The target is a NifU family protein from an Actinomycetes bacterium.

Target sequence: MDISDTAQTLVRQFDQMVKRDGGSLSLLGADGEVIRVGYKPGVDPTCDEGSCILPHLELQQLMAETLARRAKNVRVVVELVS

Starting minibinder: SEELRRFAAELLVDNHAFFSEPGGRRARRAVRRNFGPEAEEFLRELIASGEATPEQRRAWELLAQ

Computed backbone of the complex, before any changes:
């Protein structure tokens, strides 16, 4: 499979990780050896503060570690989007 | 779906060290909120069948905390 299919699967799976909190992921692009992901954080209505929001760098770390098990020499960058 | 249950359980297994640290608290909460019942159900079924690996048992213990 090419990098585009890998990227789409990765984004679909992790979108489920943030979906219930009102967050979303989108695939911004996948070229060469870089997958770019847009992350719009949600707000958990049961939390008083934004402390329940999964930071984009922690999400990036999890996605990167997962990607490493699926493809060699490919990295992921997660960017905040509004 | 079965794919999402499997993904959630594998995520917890593959990243156990990160999820066990204080710095992983937000990620652990996100997993529990979004995948907890599905991952717990999948792991419980494996444990009941006697087929759970030690890594899978540790993942279940994280969800039980």
């Amino acid at each position: 499979m090419d990098i585009s299919d890998t990227a789409q699967t990765l984004v679909r799976q992790f979108d489920q990780m943030v979906k219930r909190d009102g967050g979303s992921l989108s695939l911004l692009g996948a070229d060469g050896e870089v997958i770019r992901v847009g992350y719009k954080p949600g707000v958990d209505p049961t939390c008083d503060e934004g402390s329940c929001i999964l930071p984009h760098l922690e999400l990036q770390q999890l996605m990167a570690e997962t990607l490493a098990r699926r493809a060699k020499n490919v990295r992921v960058v997660v960017e905040l989007v509004s | 779906s079965e794919e999402l249950r499997r993904f959630a359980a594998e995520l917890l297994v593959d990243n156990h060290a990160f999820f066990s640290e204080p710095g992983g608290r937000r990620a652990r909460r996100a997993v529990r909120r979004n995948f907890g019942p599905e991952a717990e159900e999948f792991l419980r079924e494996l444990i009941a069948s006697g087929e759970a690996t030690p890594e899978q048992r540790r993942a279940w213990e994280l969800l039980a905390q």

All structures and binding outcomes here are computed predictions, and none has been measured.

Q: The template, meaning the best binder so far, is initially the starting design. Its F18 rests against target E58, Q61 and L62, and its F35 against target Q16 and M17. Is a mutant with F to Q at position 18 and F to V at position 35 predicted to bind worse?

A: Yes, worse. It finds no reliable placement on the target. Lost hydrophobic contact may be responsible, but neither mutation can be singled out. The template stays, as it does unless a mutant improves on it.

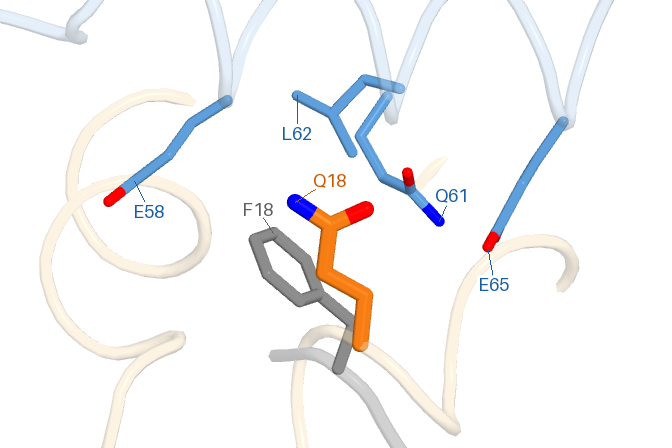
F to Q at position 18 near target E58, Q61, L62 and E65, with the old side chain gray, the new one orange and target residues blue. In every panel, a dashed line is a polar contact in that particular model; the description keeps to bonds found in a majority of the models.

Q: Binder W60, in helix 3, has no lasting contact with the target. Would W to Y at position 60 be expected to bind less well than the template?

A: No, far better, and this mutant becomes the template. Y60 makes no lasting contact either, but binder N15 gains target E65 and binder A27 gains target E58, while some other contacts lapse. The smaller ring may act indirectly, changing how the helices settle.

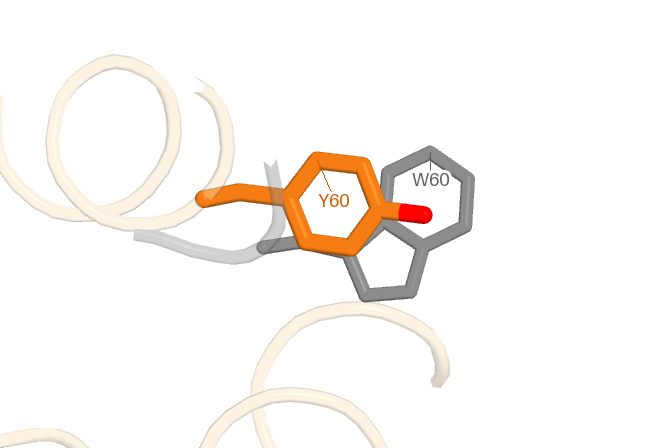
W to Y at position 60, with no target residue near enough to draw.

Q: Binder N15 lies against target L62 and E65. Does N to V at position 15 reduce the modelled hold on the target?

A: Yes, the predicted hold is reduced. V15 only grazes target L62, and its short, branched, nonpolar side chain probably cannot reproduce asparagine's fit.

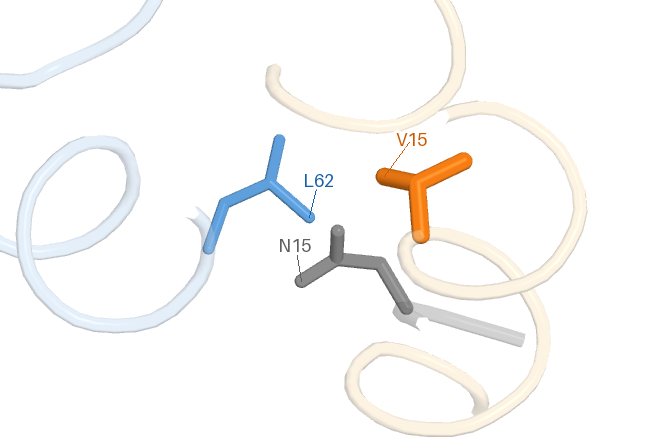
N to V at position 15 beside target L62, with the old binder laid onto the new pose.

Q: Binder R26 hydrogen-bonds to the backbone of target G50 and leans on P55. Would R to Y at position 26 likely compromise the hold?

A: Yes, severely, by prediction. Y26 touches target S51, P55 and E58 but loses the hydrogen bond. A flexible, positive side chain probably suits this loop and the acidic E58 better than a ring does.

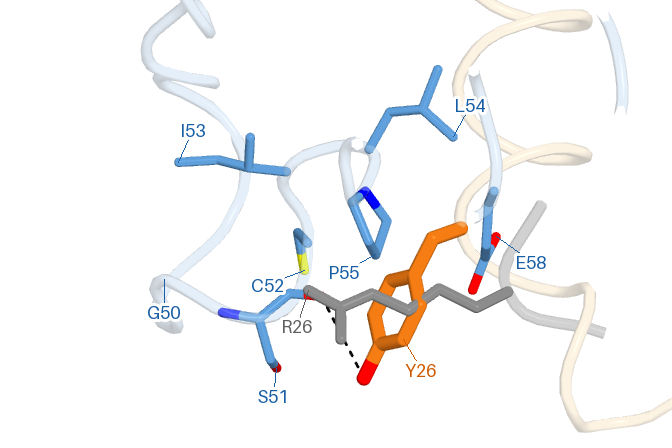
R to Y at position 26 beside target G50 through P55 and E58.

Q: Binder L4 touches target Q16. With L to F at position 4, is the mutant predicted to bind less or more avidly than the template?

A: Much less avidly. F4 still touches target Q16, and the contacts do not explain the drop.

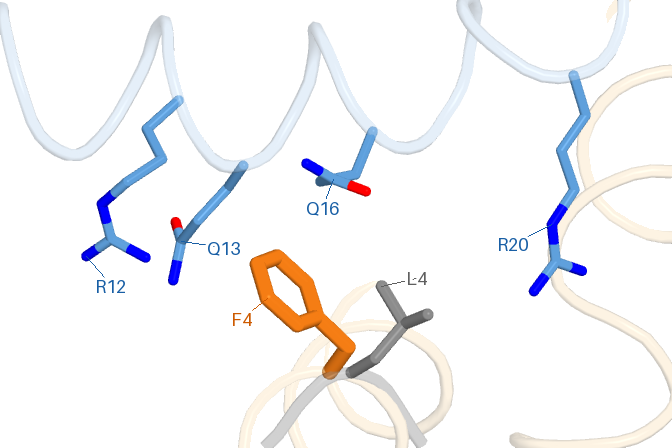
L to F at position 4 near target R12, Q13, Q16 and R20.

Q: Binder F35 sits against target Q16 and M17, and binder E38 forms a salt bridge with target R20. Is a mutant with F to Y at position 35 and E to Y at position 38 going to bind worse?

A: Yes, it is predicted to be far worse. Y35 keeps target M17 and hydrogen-bonds to the backbones of Q13 and M17, while Y38 lies along target R20 and hydrogen-bonds to it. These bonds may not repay the lost charge pair and added bulk, though the mutations' effects cannot be separated.

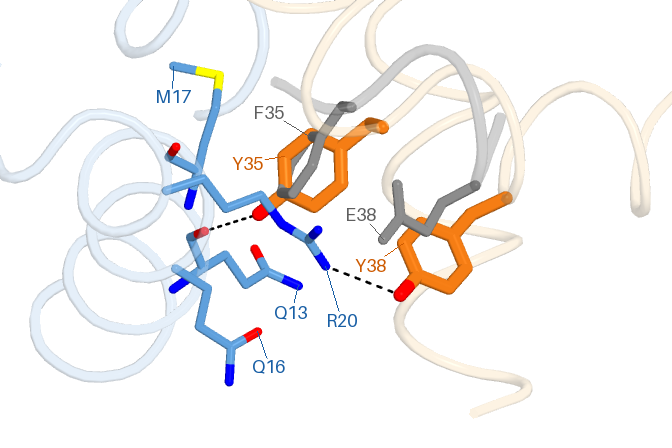
F to Y at position 35 and E to Y at position 38 near target Q13, Q16, M17 and R20.

Q: Binder A27 touches target E58 and hydrogen-bonds to it through its own backbone. Would A to E at position 27 bind less well than the template?

A: Yes, far less well in the prediction, which yields no trustworthy complex. Glutamate plausibly crowds this close approach and repels target E58.

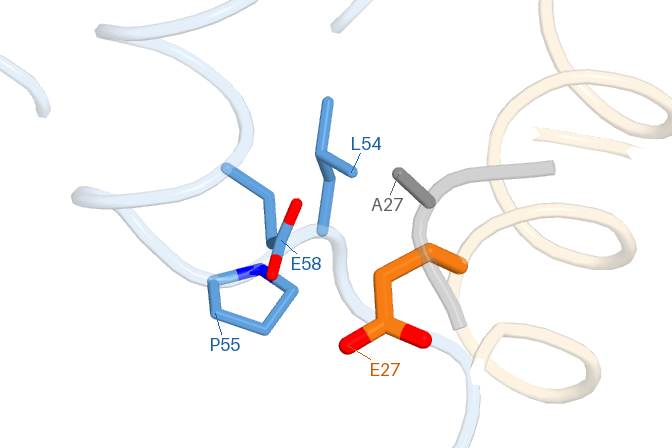
A to E at position 27 near target L54, P55 and E58.

Q: Binder R29 hydrogen-bonds to target S51. Does R to V at position 29 loosen the binder's hold?

A: No, the computed hold is about the same, and the template keeps R29. V29 rests on target C52, perhaps trading one modest loop contact for another.

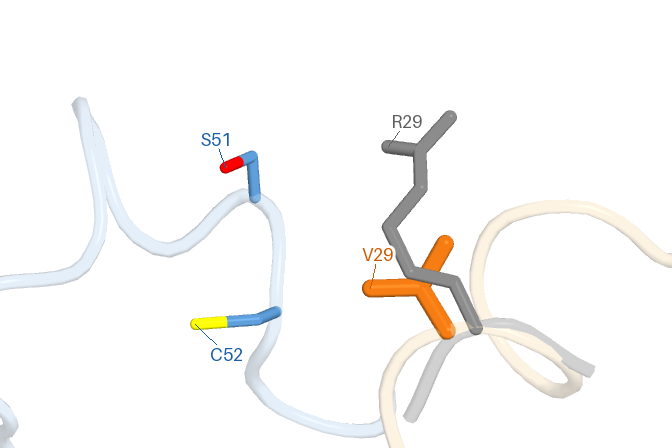
R to V at position 29 beside target S51 and C52.

Q: Binder F7 lies against target Q13 and F14, and binder F18 against target Q61 and L62. Would F to H at position 7 with F to V at position 18 likely compromise the hold?

A: Yes, the predicted loss is large, and no dependable binding arrangement emerges. Both mutations remove hydrophobic surface, so either could be responsible.

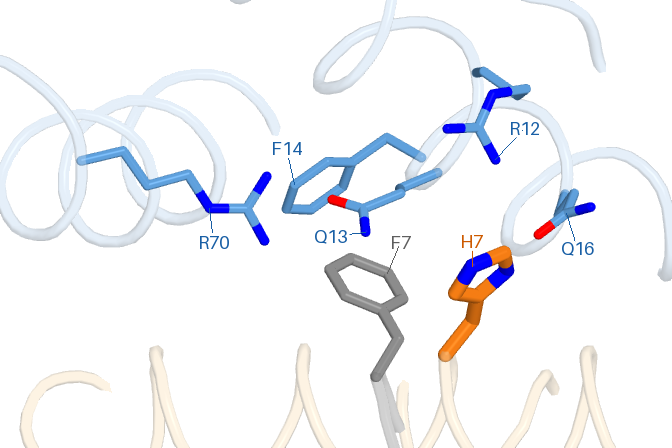
F to H at position 7 near target Q13, F14 and their neighbors.

Q: Binder E10 has no consistent target partner in the template. With E to F at position 10, is binding expected to be less or more avid?

A: Far less avid, and the mutant cannot be placed with confidence. The template's contacts do not explain this, although a negative charge near target R70 may matter.

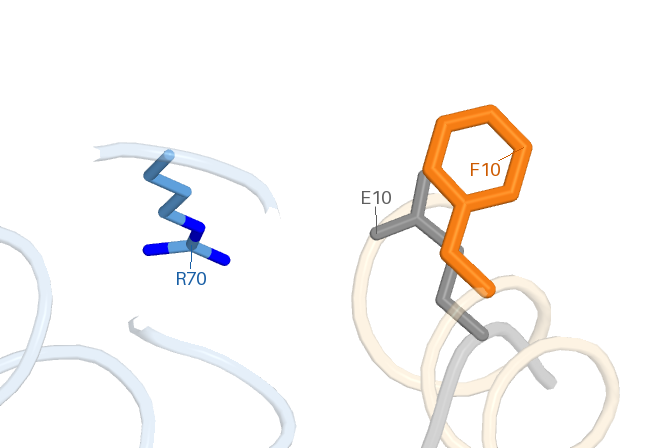
E to F at position 10 near target R70.

Q: Binder N34 touches target R20 and hydrogen-bonds to R20 and D21, while binder Y60 has no stable target contact. Is a mutant with N to F at position 34 and Y to F at position 60 predicted to bind worse?

A: Yes, far worse. F34 spreads over target M17, R20, D21 and L54 and keeps the backbone bond to R20, but loses the bond to D21. F60 still has no target partner. Covering a carboxylate with a nonpolar ring may be costly, but so may removing the hydroxyl at position 60.

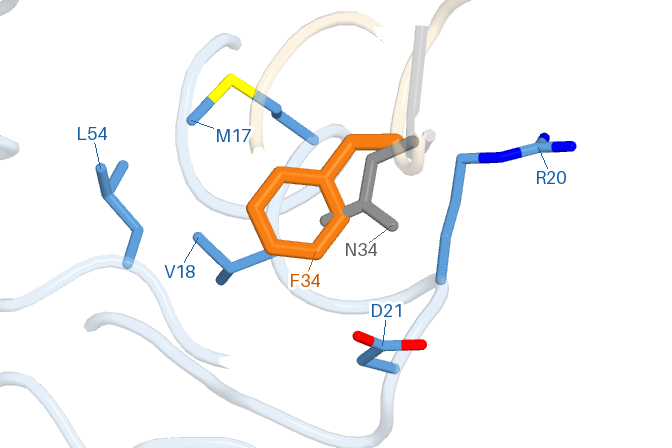
N to F at position 34 among target M17, V18, R20, D21 and L54.

Q: Binder F18 contacts target Q61 and L62, and binder R29 bonds to target S51. Would F to L at position 18 with R to K at position 29 bind less well than the template?

A: Yes, far less well as modelled, with no convincing placement. Since position 29 tolerates valine, suspicion falls on the lost ring at 18, although that mutation is not tested alone.

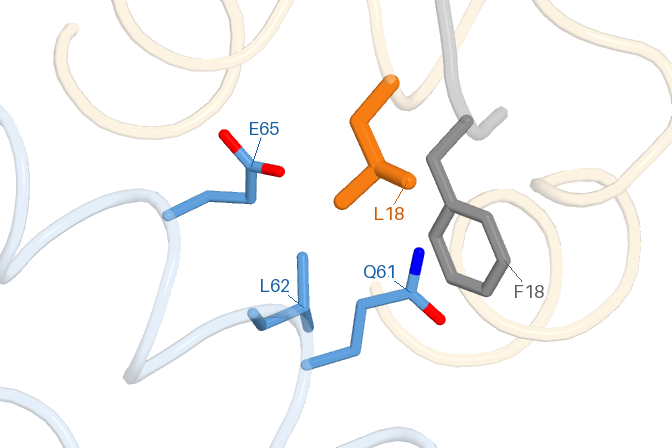
F to L at position 18 near target Q61, L62 and E65.

Q: Binder N15 sits against target L62 and E65. Does N to Q at position 15 reduce the hold?

A: Yes, the predicted hold falls sharply. Q15 touches the same residues, while contacts shift elsewhere and binder A27 no longer rests on target E58. Together with the valine result, this suggests a site sensitive to side-chain length and shape.

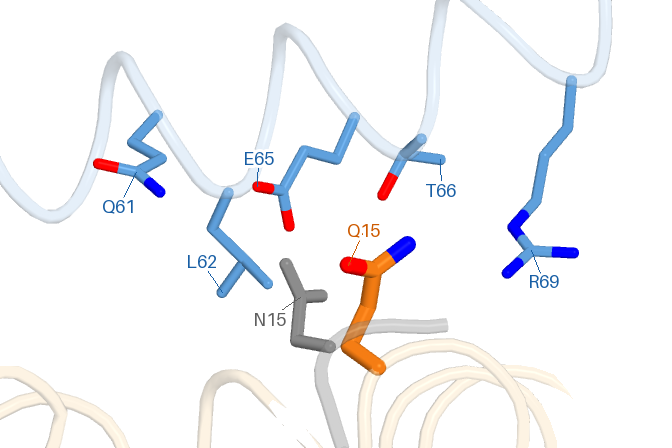
N to Q at position 15 near target Q61, L62, E65, T66 and R69.

Q: Binder E38 pairs with the charge of target R20. Would E to P at position 38 likely compromise the hold?

A: Yes, it is expected to weaken greatly. P38 hardly reaches target R20. The missing salt bridge is a likely cause, and proline may also disturb helix 2.

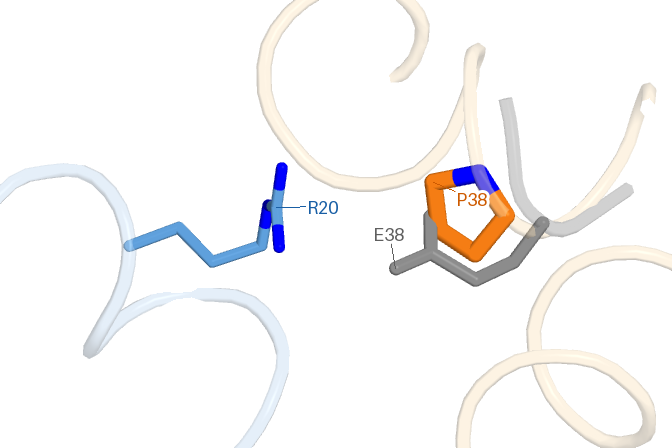
E to P at position 38 near target R20.

Q: Binder L4 touches target Q16, and binder E38 pairs with target R20. With L to V at position 4 and E to Q at position 38, is predicted binding less or more avid?

A: Much less avid. V4 and Q38 only brush those partners. Shorter reach at 4, lost charge at 38, or both could account for it.

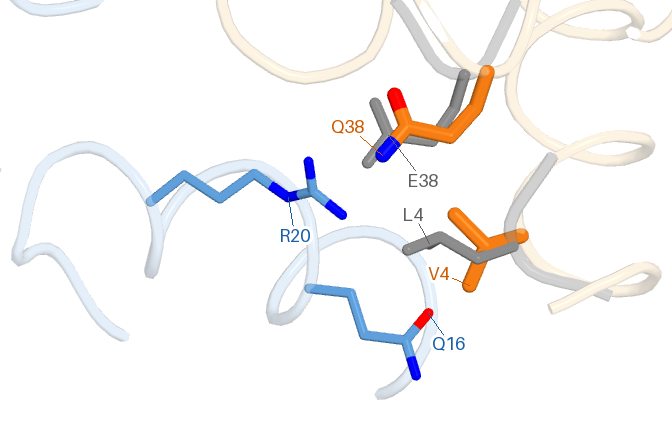
L to V at position 4 and E to Q at position 38 near target Q16 and R20.

Q: Binder F19 rests on target L62. Is the mutant with F to L at position 19 going to bind worse?

A: No, it is predicted to bind better, and it becomes the template. L19 keeps target L62, binder N15 gains hydrogen bonds to target T66 and the L62 backbone, and binder F18 regains target E58. The smaller hydrophobic side chain may let helix 1 seat more snugly.

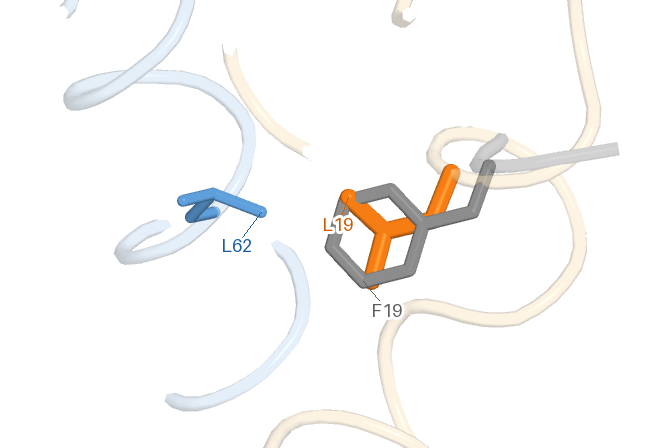
F to L at position 19 beside target L62.

Q: Binder P37, in helix 2, makes no persistent target contact. Would P to S at position 37 bind less well than the template?

A: No, about as well by prediction, so the template is unchanged. S37 also lacks a target partner, which may explain the indifference.

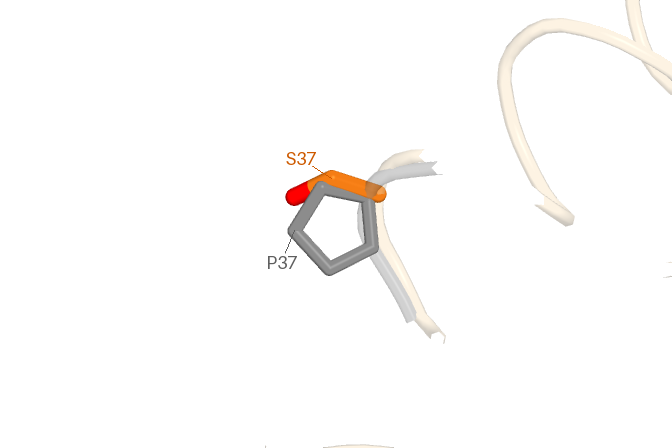
P to S at position 37, with no target residue close enough to show.

Q: Binder F35 now touches target Q16, M17 and R20, while binder P37 has no regular partner. Does F to L at position 35 with P to S at position 37 reduce the hold?

A: No, the modelled hold becomes firmer, and both mutations enter the template. L35 touches only target M17. Because S37 alone changes little, leucine probably supplies the gain, perhaps by fitting the methionine more comfortably.

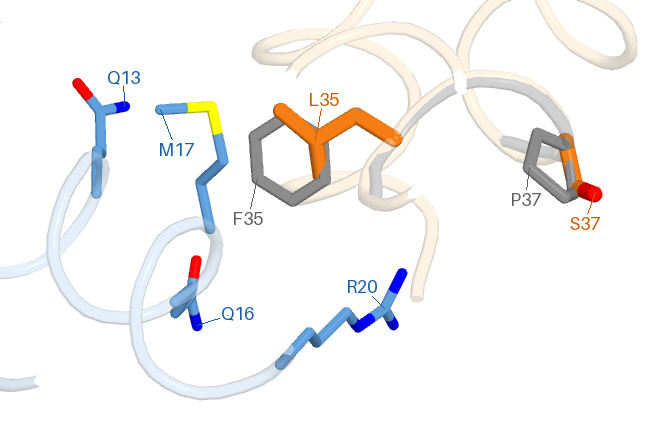
F to L at position 35 and P to S at position 37, shown with target Q13, Q16, M17 and R20.

Q: Binder A30 touches target L54, and binder L35 touches target M17. Would A to G at position 30 with L to R at position 35 likely compromise the hold?

A: Yes, the predicted hold is far weaker, with no credible bound position. Glycine may loosen helix 2, and arginine brings charge to a nonpolar contact, so either or both could be at fault.

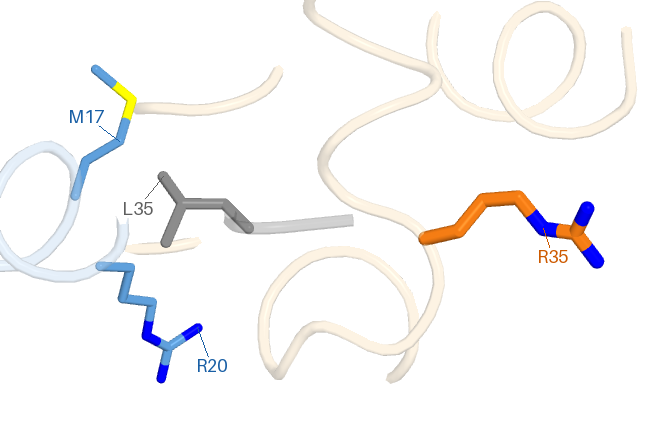
L to R at position 35 near target M17 and R20, with the mutant laid onto the earlier design's pose.

The best design carries W to Y at position 60, F to L at position 19, F to L at position 35 and P to S at position 37. It is predicted to bind far better than the start, with a confidently modelled interface.

Final sequence: SEELRRFAAELLVDNHAFLSEPGGRRARRAVRRNLGSEAEEFLRELIASGEATPEQRRAYELLAQ

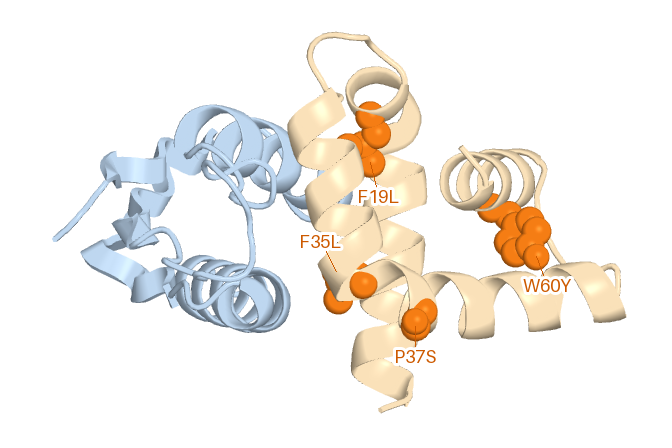
The final complex, with the target pale blue, the binder pale orange and side chains that differ from the start as orange spheres.

The predictions favor a binder whose first two helices cover the target's hydrophobic residues with well-fitted nonpolar side chains. Binder F7 and L11 meet target F14, binder F18 and L19 meet target L62, binder L35 meets target M17, and binder A30 meets target L54. Leucine is preferred to phenylalanine at 4, 19 and probably 35. The rings at 7 and 18 seem worth keeping, though that evidence comes only from paired mutations.

Around this core, the predictions favor matched polar groups. Binder N15 hydrogen-bonds to target T66 and the L62 backbone, and binder N34 to target D21. Binder E3, E10, D14 and E38 pair with target R12, R70, R69 and R20 respectively, while binder R26 and the small A27 engage target E58. Away from the interface, tyrosine is much preferred to tryptophan at 60, and there is some freedom at 29 and 37.

The predictions argue against removing the acids at 10 and 38, replacing the asparagine at 15, or placing tyrosine at 26 or glutamate at 27. They also warn against adding bulk just to gain contacts, since a side chain that touches more of this target can still give weaker modelled binding.